The target is a bacterial DNA topoisomerase (ATP-hydrolyzing).

Target sequence: MKSFPPRSIPDVRDGLTREERVVLWMLGTLERERGGRNVPTAMLYGRVVEHIDISVPELQRILARFIGPQG

Starting nanobody, numbered sequentially along the chain: EVQLVESGGGLVQPGGSLRLSCAASGFNFAIFPMSWVRQAPGKGLEWIGRINHLGDEFYNPSLKSLVTISRDNSKNTLYLQMNSLRAEDTATYYCARNPFDYSWDDDDDRNNFDYWGQGTTVTVSS

Folding the sequences together gives this model.
């Protein structure tokens, strides 16, 4: 596991870190490939790690941020 | 707080077209998938379709040729274009937000909705 904390810096124009943008991009890409079916986190993780160096707990923290009611 | 407000409903003749809007506020609209759902009088809920955060559109196969979903993230607005309307399309139309509800190995359909608008009524009558 990488040392804490990670060095993600949000892009001020949209409020998302680079890791968050990659995760969202991969989610949409996989959903398209799956014809709109749900994307299991295990599948997402296997594809996201091809692009960024991220652990399962880090991915889960990113996904948890998206679950909240905030805009 | 999360708010979804539909508009654009009304009376339309068979064969006509109508565009519904859903104004969203209180959340980061651009990152959430959004759905349209309808309920005809005395019937259950019928999912129309979804547009995800990348703009990919997924439709109920029985309605695919009649509807188009779009979004404008700069205006926090979801749209439903309906064409060739029939009497059976008379319903209350709702926009709804799909939650991020991810499990490690679950492959279930993504028809969960955590916030709903109050609905806009479309009546197709000659």
């Amino acid at each position: 596991m990488k040392s804490f904390p990670p060095r993600s810096i949000p892009d001020v124009r949209d409020g998302l870190t680079r890791e968050e943008r990659v995760v969202l991009w991969m989610l949409g890409t996989l959903e398209r490939e799956r014809g709109g079916r749900n994307v299991p986190t295990a599948m997402l993780y296997g594809r996201v790690v091809e692009h960024i160096d991220i652990s399962v707990p880090e991915l889960q923290r990113i996904l948890a941020r998206f679950i909240g009611p905030q805009g | 707080e999360v708010q979804l407000v539909e508009s654009g409903g009304g009376l339309v003749q068979p064969g006509g077209s109508l565009r519904l809007s859903c104004a969203a506020s209180g959340f980061n609209f651009a990152i959430f998938p959004m759905s349209w759902v309808r309920q005809a009088p005395g019937k259950g809920l019928e999912w129309i379709g979804r547009i995800n955060h990348l703009g990919d559109e997924f439709y109920n196969p029985s309605l695919k040729s009649l509807v188009t979903i779009s979004r404008d993230n700069s205006k926090n607005t979801l749209y439903l274009q309906m064409n060739s309307l029939r009497a059976e399309d008379t319903a209350t139309y709702y926009c709804a937000r799909n939650p991020f509800d991810y499990s490690w190995d679950d492959d279930d359909d993504r028809n969960n909705f955590d916030y709903w608008g109050q609905g806009t009524t479309v009546t197709v009558s000659s």

Every structure and outcome here is predicted, and none comes from measurement.

## Mutant 1: R97F, R110Y

Introduced into the starting design, R97F and R110Y produce a predicted loss in binding. Beforehand, CDR3 residue R97 grazes target G68 and P69, while R110 rests against target N38. The mutant cannot be placed reliably on the target, so its contacts offer no explanation. The starting design remains the current lead.

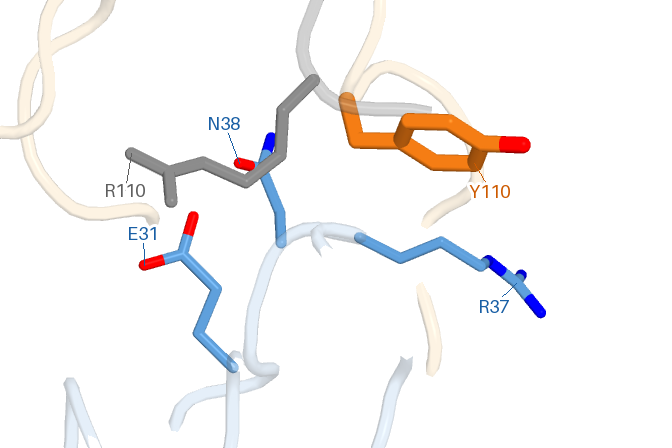
R110Y beside target E31, R37 and N38, with the old side chain gray, the new one orange and target residues blue. The close-ups each come from a single predicted structure, whose polar contacts are dashed; the text goes by what most predictions agree on, which may be fewer bonds.

## Mutant 2: L54M, W104F

On this prediction, L54M with W104F would make binding weaker. In the lead, L54 lies against target G28, and W104 covers target T41, A42, Y45 and V56 while forming backbone hydrogen bonds with T41 and A42. A smaller ring may fill that surface less well, though no dependable pose is available to check this.

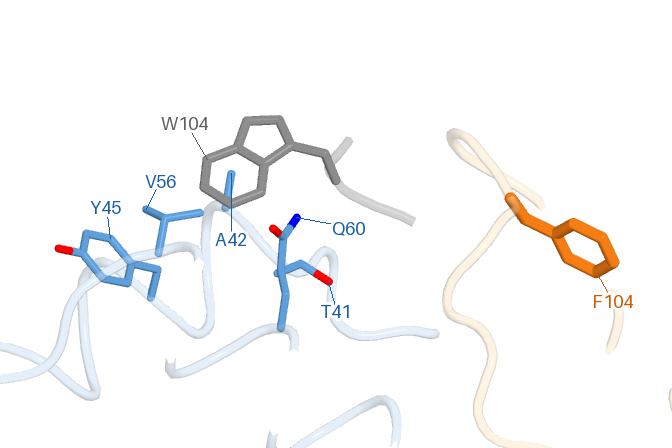
W104F, laid onto the lead's pose, near target T41, A42, Y45, V56 and Q60.

## Mutant 3: I31F, F32Y, R110Y

Relative to the current lead, I31F, F32Y and R110Y make the nanobody a poorer predicted binder. I31 normally meets the hydrophobic target residues L24 and F66, with F32 brushing the target nearby and R110 against target N38. Extra bulk in CDR1 could crowd this patch, but the mutant's placement is uncertain.

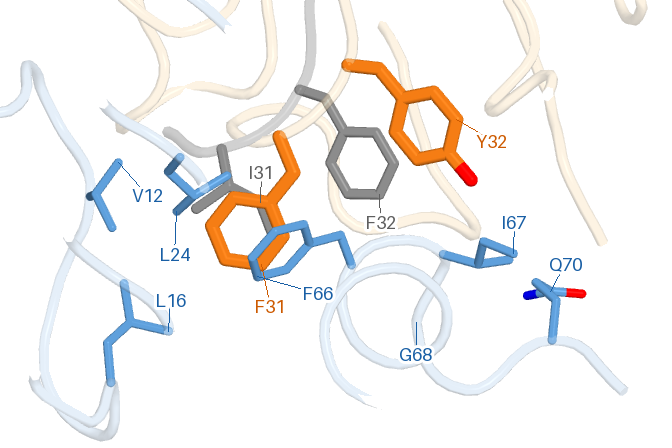
I31F and F32Y near target L24, F66, I67, G68 and Q70.

## Mutant 4: N28S, D56Q

For the variant with N28S and D56Q, binding is expected to deteriorate. The lead's N28 bonds to target Q70 backbone to backbone, which serine could also do. D56 forms a salt bridge with target R32, which neutral glutamine cannot. With no trustworthy pose, the cause stays open.

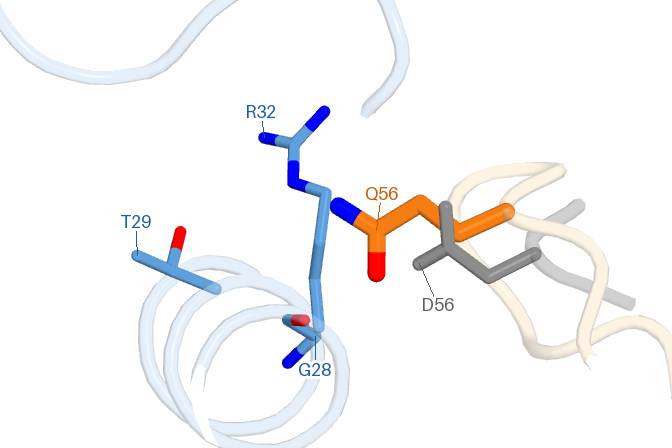
D56Q beside target G28, T29 and R32.

## Mutant 5: R110Y, N112S

Introduced into the current lead, R110Y and N112S produce essentially no net change in predicted binding. Position 110 loses its contact with target N38, and position 112 has no stable contact before or after. R110Y thus seems tolerable here, which points to its companion mutations in mutants 1 and 3. The lead is unchanged.

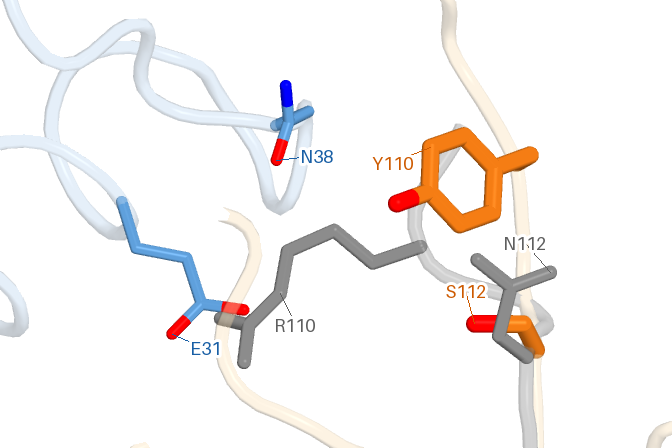
R110Y and N112S with target E31 and N38.

## Mutant 6: H53R, R97G

On this prediction, H53R with R97G would weaken binding. In the lead, H53 nestles against target L24 and L27 and hydrogen-bonds to the L24 backbone. A long, charged arginine may suit that hydrophobic spot poorly, and glycine at 97 may loosen the base of CDR3. The mutant has no settled pose to test either idea.

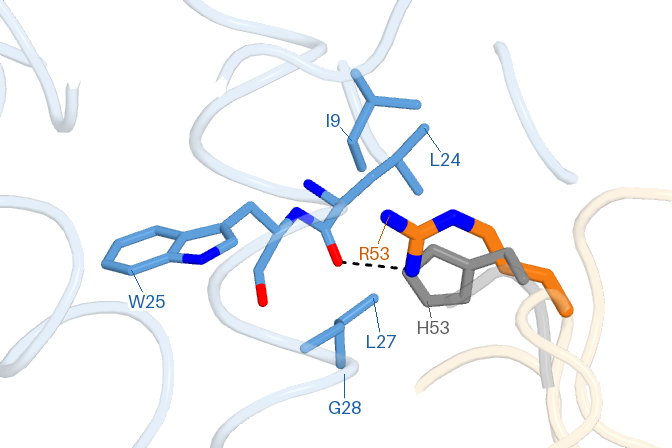
H53R among target I9, L24, W25, L27 and G28.

## Mutant 7: F27N, D108T

Relative to the current lead, F27N and D108T give a roughly equivalent predicted binder. Position 27 gives up faint contacts with the target's tail, P69 to G71, while 108 still skims target N38. Elsewhere, binder F32 reaches target I67 and binder D101 hydrogen-bonds to target N38, with no evident benefit. Neither mutation is kept.

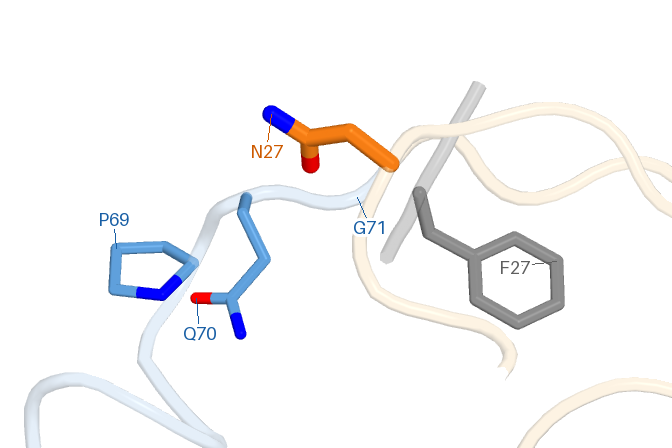
F27N beside target P69, Q70 and G71.

## Mutant 8: D106G, Y115I

With D106G and Y115I, predicted binding persists about unchanged. Position 106 grazes target P40 either way, and 115 loses a marginal contact with target P69. Binder F32 gains target I67 as F100 leaves target L24. Both replaced side chains appear peripheral, and the lead stays.

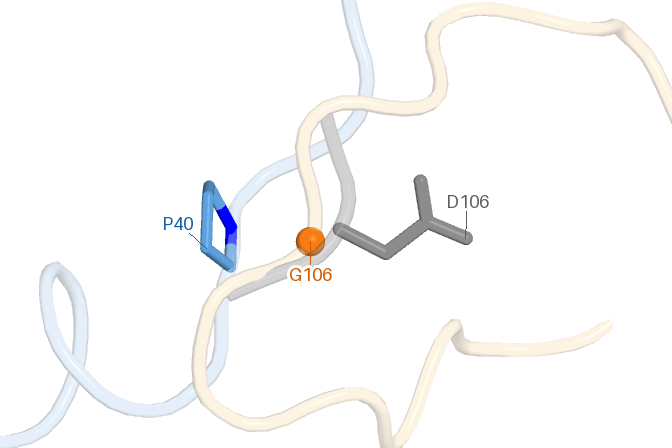
D106G next to target P40.

## Mutant 9: R50Y, F58L

Introduced into the current lead, R50Y and F58L produce a loss in computed binding. R50 ordinarily forms a salt bridge with target E31 and a hydrogen bond to the target G36 backbone, while F58 lies across target E31, R32, G35 and G36. Losing the charge and the flat ring plausibly undermines this CDR2 patch, although the new arrangement is unresolved.

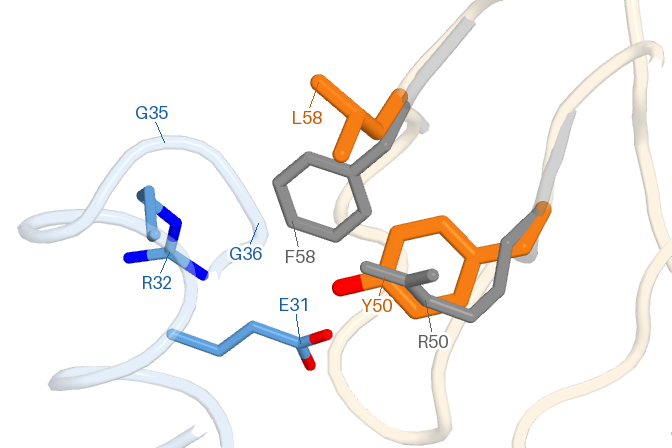
R50Y and F58L, laid onto the lead's pose, with target E31, R32, G35 and G36.

## Mutant 10: L54Y, Y102W

On this prediction, L54Y with Y102W would make binding weaker. The lead's L54 sits against the target helix at G28, and Y102 against target L27 and L63. Both replacements are larger and may not fit, but without a reliable pose this is conjecture.

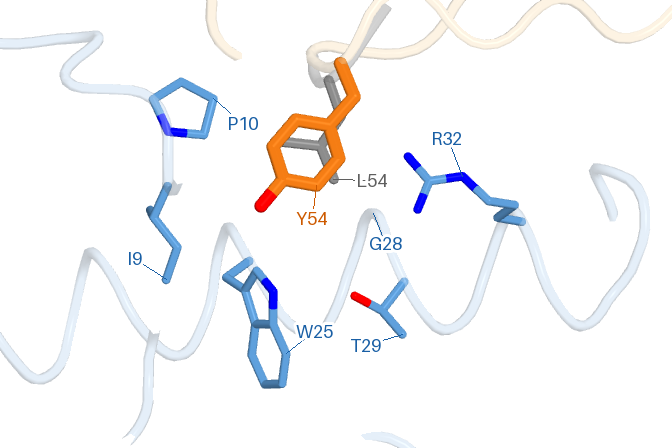
L54Y near target W25, G28, T29 and R32.

## Mutant 11: G26A, F32L, D106N

Relative to the current lead, G26A, F32L and D106N make the nanobody a far better predicted binder. A26 and L32, like their predecessors, touch the target's C-terminal region only lightly. Position 106, formerly grazing target P40, now hydrogen-bonds through its backbone to target N38.

Other binder residues shift too. R97 bonds to the backbone of target I67, P99 leans on that same residue, and F100 trades target L24 and F66 for E31, while F58 leaves target R32. The gain may reflect a resettling of CDR3, but no single mutation can be credited. This mutant becomes the current lead.

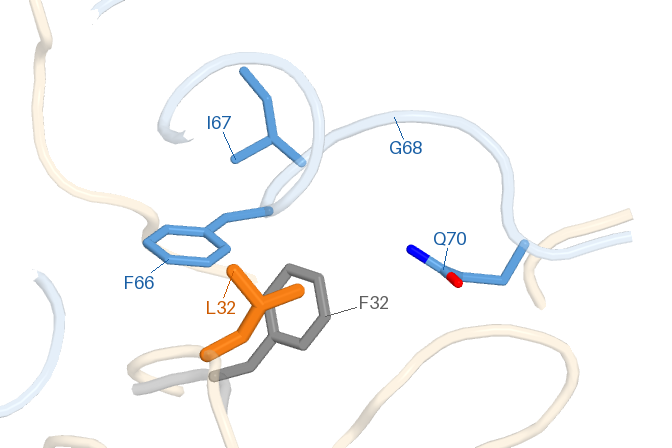
F32L beside target F66, I67, G68 and Q70.

## Mutant 12: D56Y, Y102L

For the variant with D56Y and Y102L, binding is predicted to improve. Y56 replaces the salt bridge to target R32 with a hydrogen bond and close packing, as suits an aromatic ring beside arginine. L102 keeps the tyrosine's contacts with target L63 and I67 and its backbone bond to target T41, so a smaller hydrophobic side chain seems sufficient.

In CDR2, N52 gains a bond to the target G28 backbone, L54 reaches target W25, and F58 regains target R32. These may outweigh contacts lost by binder F100 and R110. Both mutations are carried forward.

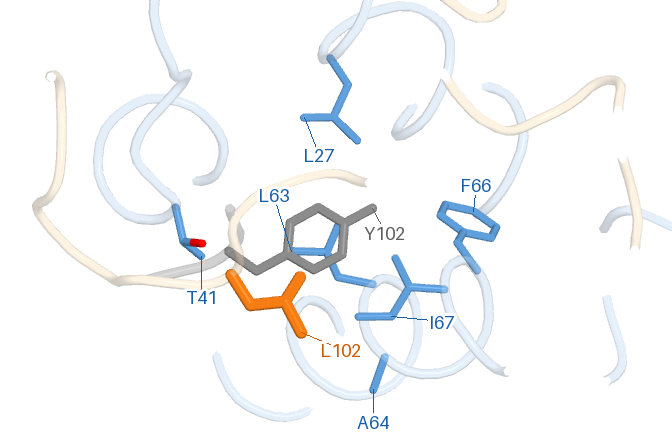
Y102L among target L27, T41, L63, A64, F66 and I67.

## Mutant 13: L32F, D101S

Introduced into the current lead, L32F and D101S produce a gain in predicted binding. Where leucine only brushes target F66 and I67, phenylalanine lies against both and extends to target Q70 and G71. Binder F27, N28 and I31 also engage this tail. S101 swaps packing against target N38 for a hydrogen bond from its own backbone, although binder R97, F100 and L102 shed some contacts.

The ring probably helps seat the tail, suggesting that F32L was not the source of mutant 11's gain, though neither comparison isolates it. This mutant becomes the current lead.

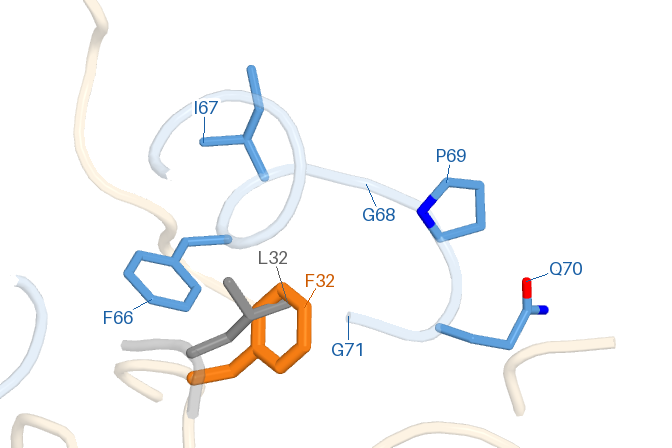
L32F along target residues F66 to G71.

## Mutant 14: F32Y, P99V

On this prediction, F32Y with P99V would weaken binding. Y32 hydrogen-bonds to the target backbone at F66, G68 and G71, but no longer rests against I67 or Q70. V99 also loses proline's contact with target I67. The new polar bonds may not repay the lost hydrophobic packing, and the lead stays.

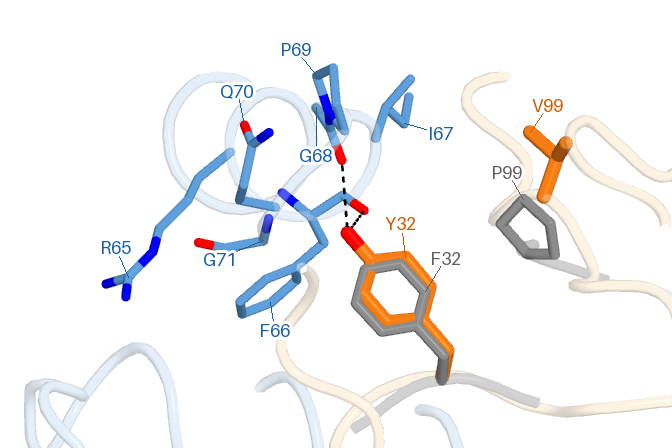
F32Y and P99V along target residues R65 to G71.

## Mutant 15: F32T, P99L, N106V

Relative to the current lead, F32T, P99L and N106V give a far poorer predicted binder. L99 still meets target I67, and position 106 remains marginal. T32, however, makes no lasting contact, and binder F27, N28 and I31 lose their hold on target Q70 and G71. Release of the tail by the small threonine is a plausible cause.

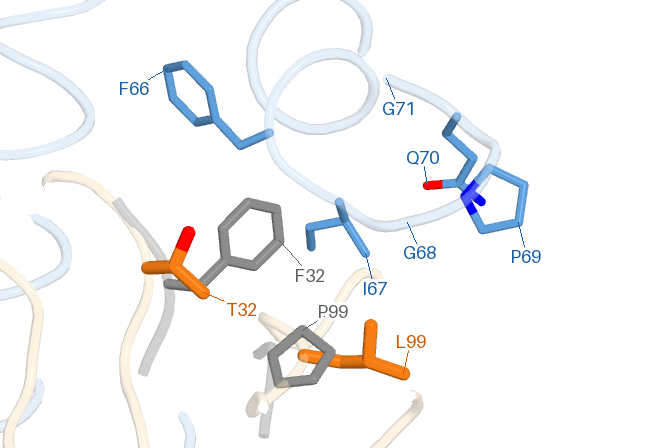
F32T and P99L with target residues F66 to G71.

## Mutant 16: F32Y, S103E

With F32Y and S103E, binding is expected to deteriorate. Y32 again bonds to the backbone of the target's tail and loses target I67. E103 preserves serine's backbone bonds to target T41, and neighboring CDR3 residues add hydrogen bonds. Either the lost packing or the added charge could be responsible; extra hydrogen bonds do not guarantee a better design.

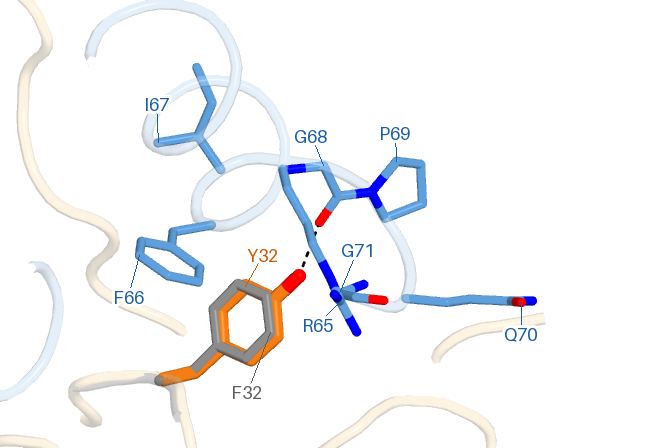
F32Y beside target residues R65 to G71.

## Mutant 17: A26G, L102R, R110Y

Introduced into the current lead, A26G, L102R and R110Y produce a large predicted loss in binding. G26 gives up only a faint contact with target Q70. R102 keeps leucine's partners, target L63 and I67, and adds A64, but brings a charge to this hydrophobic surface. In this lead R110 forms a salt bridge with target E31, which tyrosine loses, and binder R50 also loses its bond to target G36. Both changes of charge may contribute.

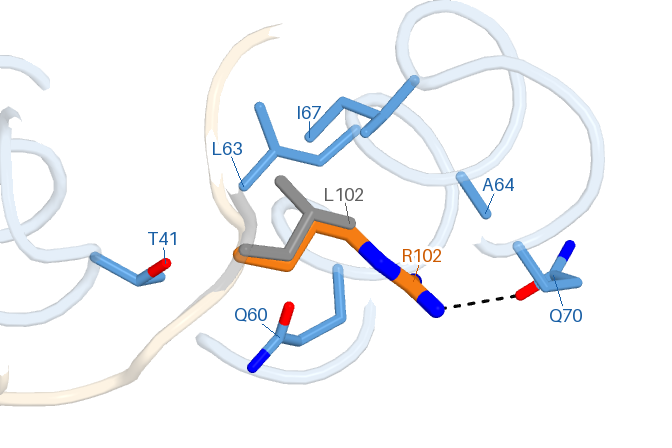
L102R among target T41, Q60, L63, A64, I67 and Q70.

## Mutant 18: F32I, L102D, R110Y

On this prediction, F32I, L102D and R110Y would make binding weaker. I32 retains only a glancing contact with target F66, and binder N28 loses its bond to target Q70. D102 puts a charge beside target L63 and I67, while Y110 lies against target R37 and N38 without the bridge to E31. Either sign of charge may be unwelcome at 102, though neither is tested alone.

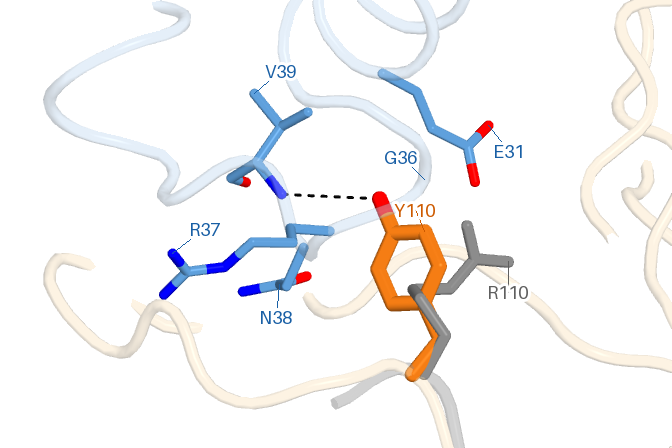
R110Y near target E31, G36, R37, N38 and V39.

## Mutant 19: R97Y, D107E

Relative to the current lead, R97Y and D107E make the nanobody a far poorer predicted binder. Y97 loses arginine's hydrogen bonds to the target backbone at G68 and P69, and CDR1 contacts with the tail fall away as in mutant 15. E107 keeps the salt bridge to target R34 but loses the one to R37, suggesting that length matters as well as charge. Neither mutation is kept.

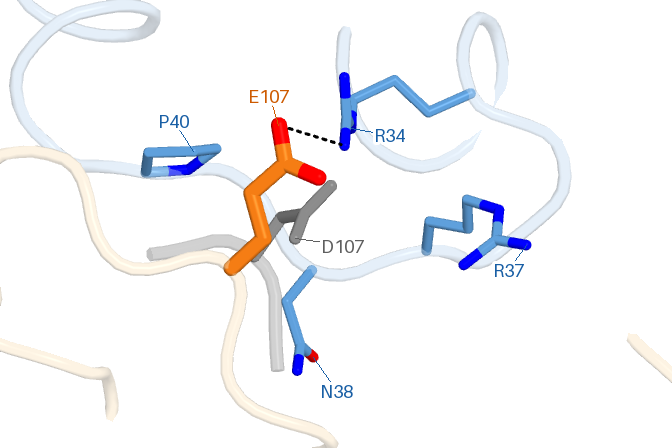
D107E beside target R34, R37, N38 and P40.

## What this target wants

The best design overall is mutant 13, predicted to bind far better than the start, with a confidently modelled interface. It carries G26A, D56Y, D101S, Y102L and D106N, with phenylalanine back at 32.

Its sequence: EVQLVESGGGLVQPGGSLRLSCAASAFNFAIFPMSWVRQAPGKGLEWIGRINHLGYEFYNPSLKSLVTISRDNSKNTLYLQMNSLRAEDTATYYCARNPFSLSWDNDDDRNNFDYWGQGTTVTVSS

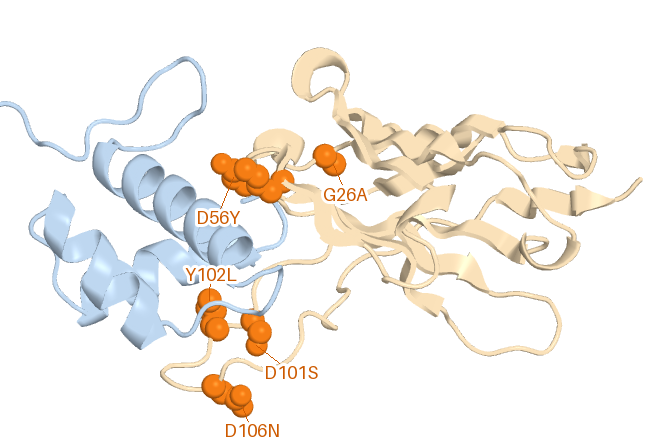
The whole final complex, with the target pale blue, the binder pale orange and side chains that differ from the start as orange spheres.

Because mutations always come in groups, preferences at single positions are inferences. The predictions favor holding the target's C-terminal stretch, F66 to G71, with phenylalanine at binder position 32, proline at 99 and arginine at 97 to bond to the target backbone. Along the target helix from L24 to R32, they favor H53 and L54 for close packing, aromatic rings at 56 and 58, and arginines at 50 and 110 facing target E31. In CDR3, they favor a compact hydrophobic residue at 102, backbone pairing from S103 and W104 with target T41, tryptophan's broad ring over that surface, and aspartate at 107 against target R34 and R37.

The predictions disfavor designs with tyrosine or a β-branched residue at 32, a charge at 102, or no arginine at 50 or 97. Above all, they favor keeping the target's tail engaged and its hydrophobic patch at L63, F66 and I67 covered by nonpolar side chains.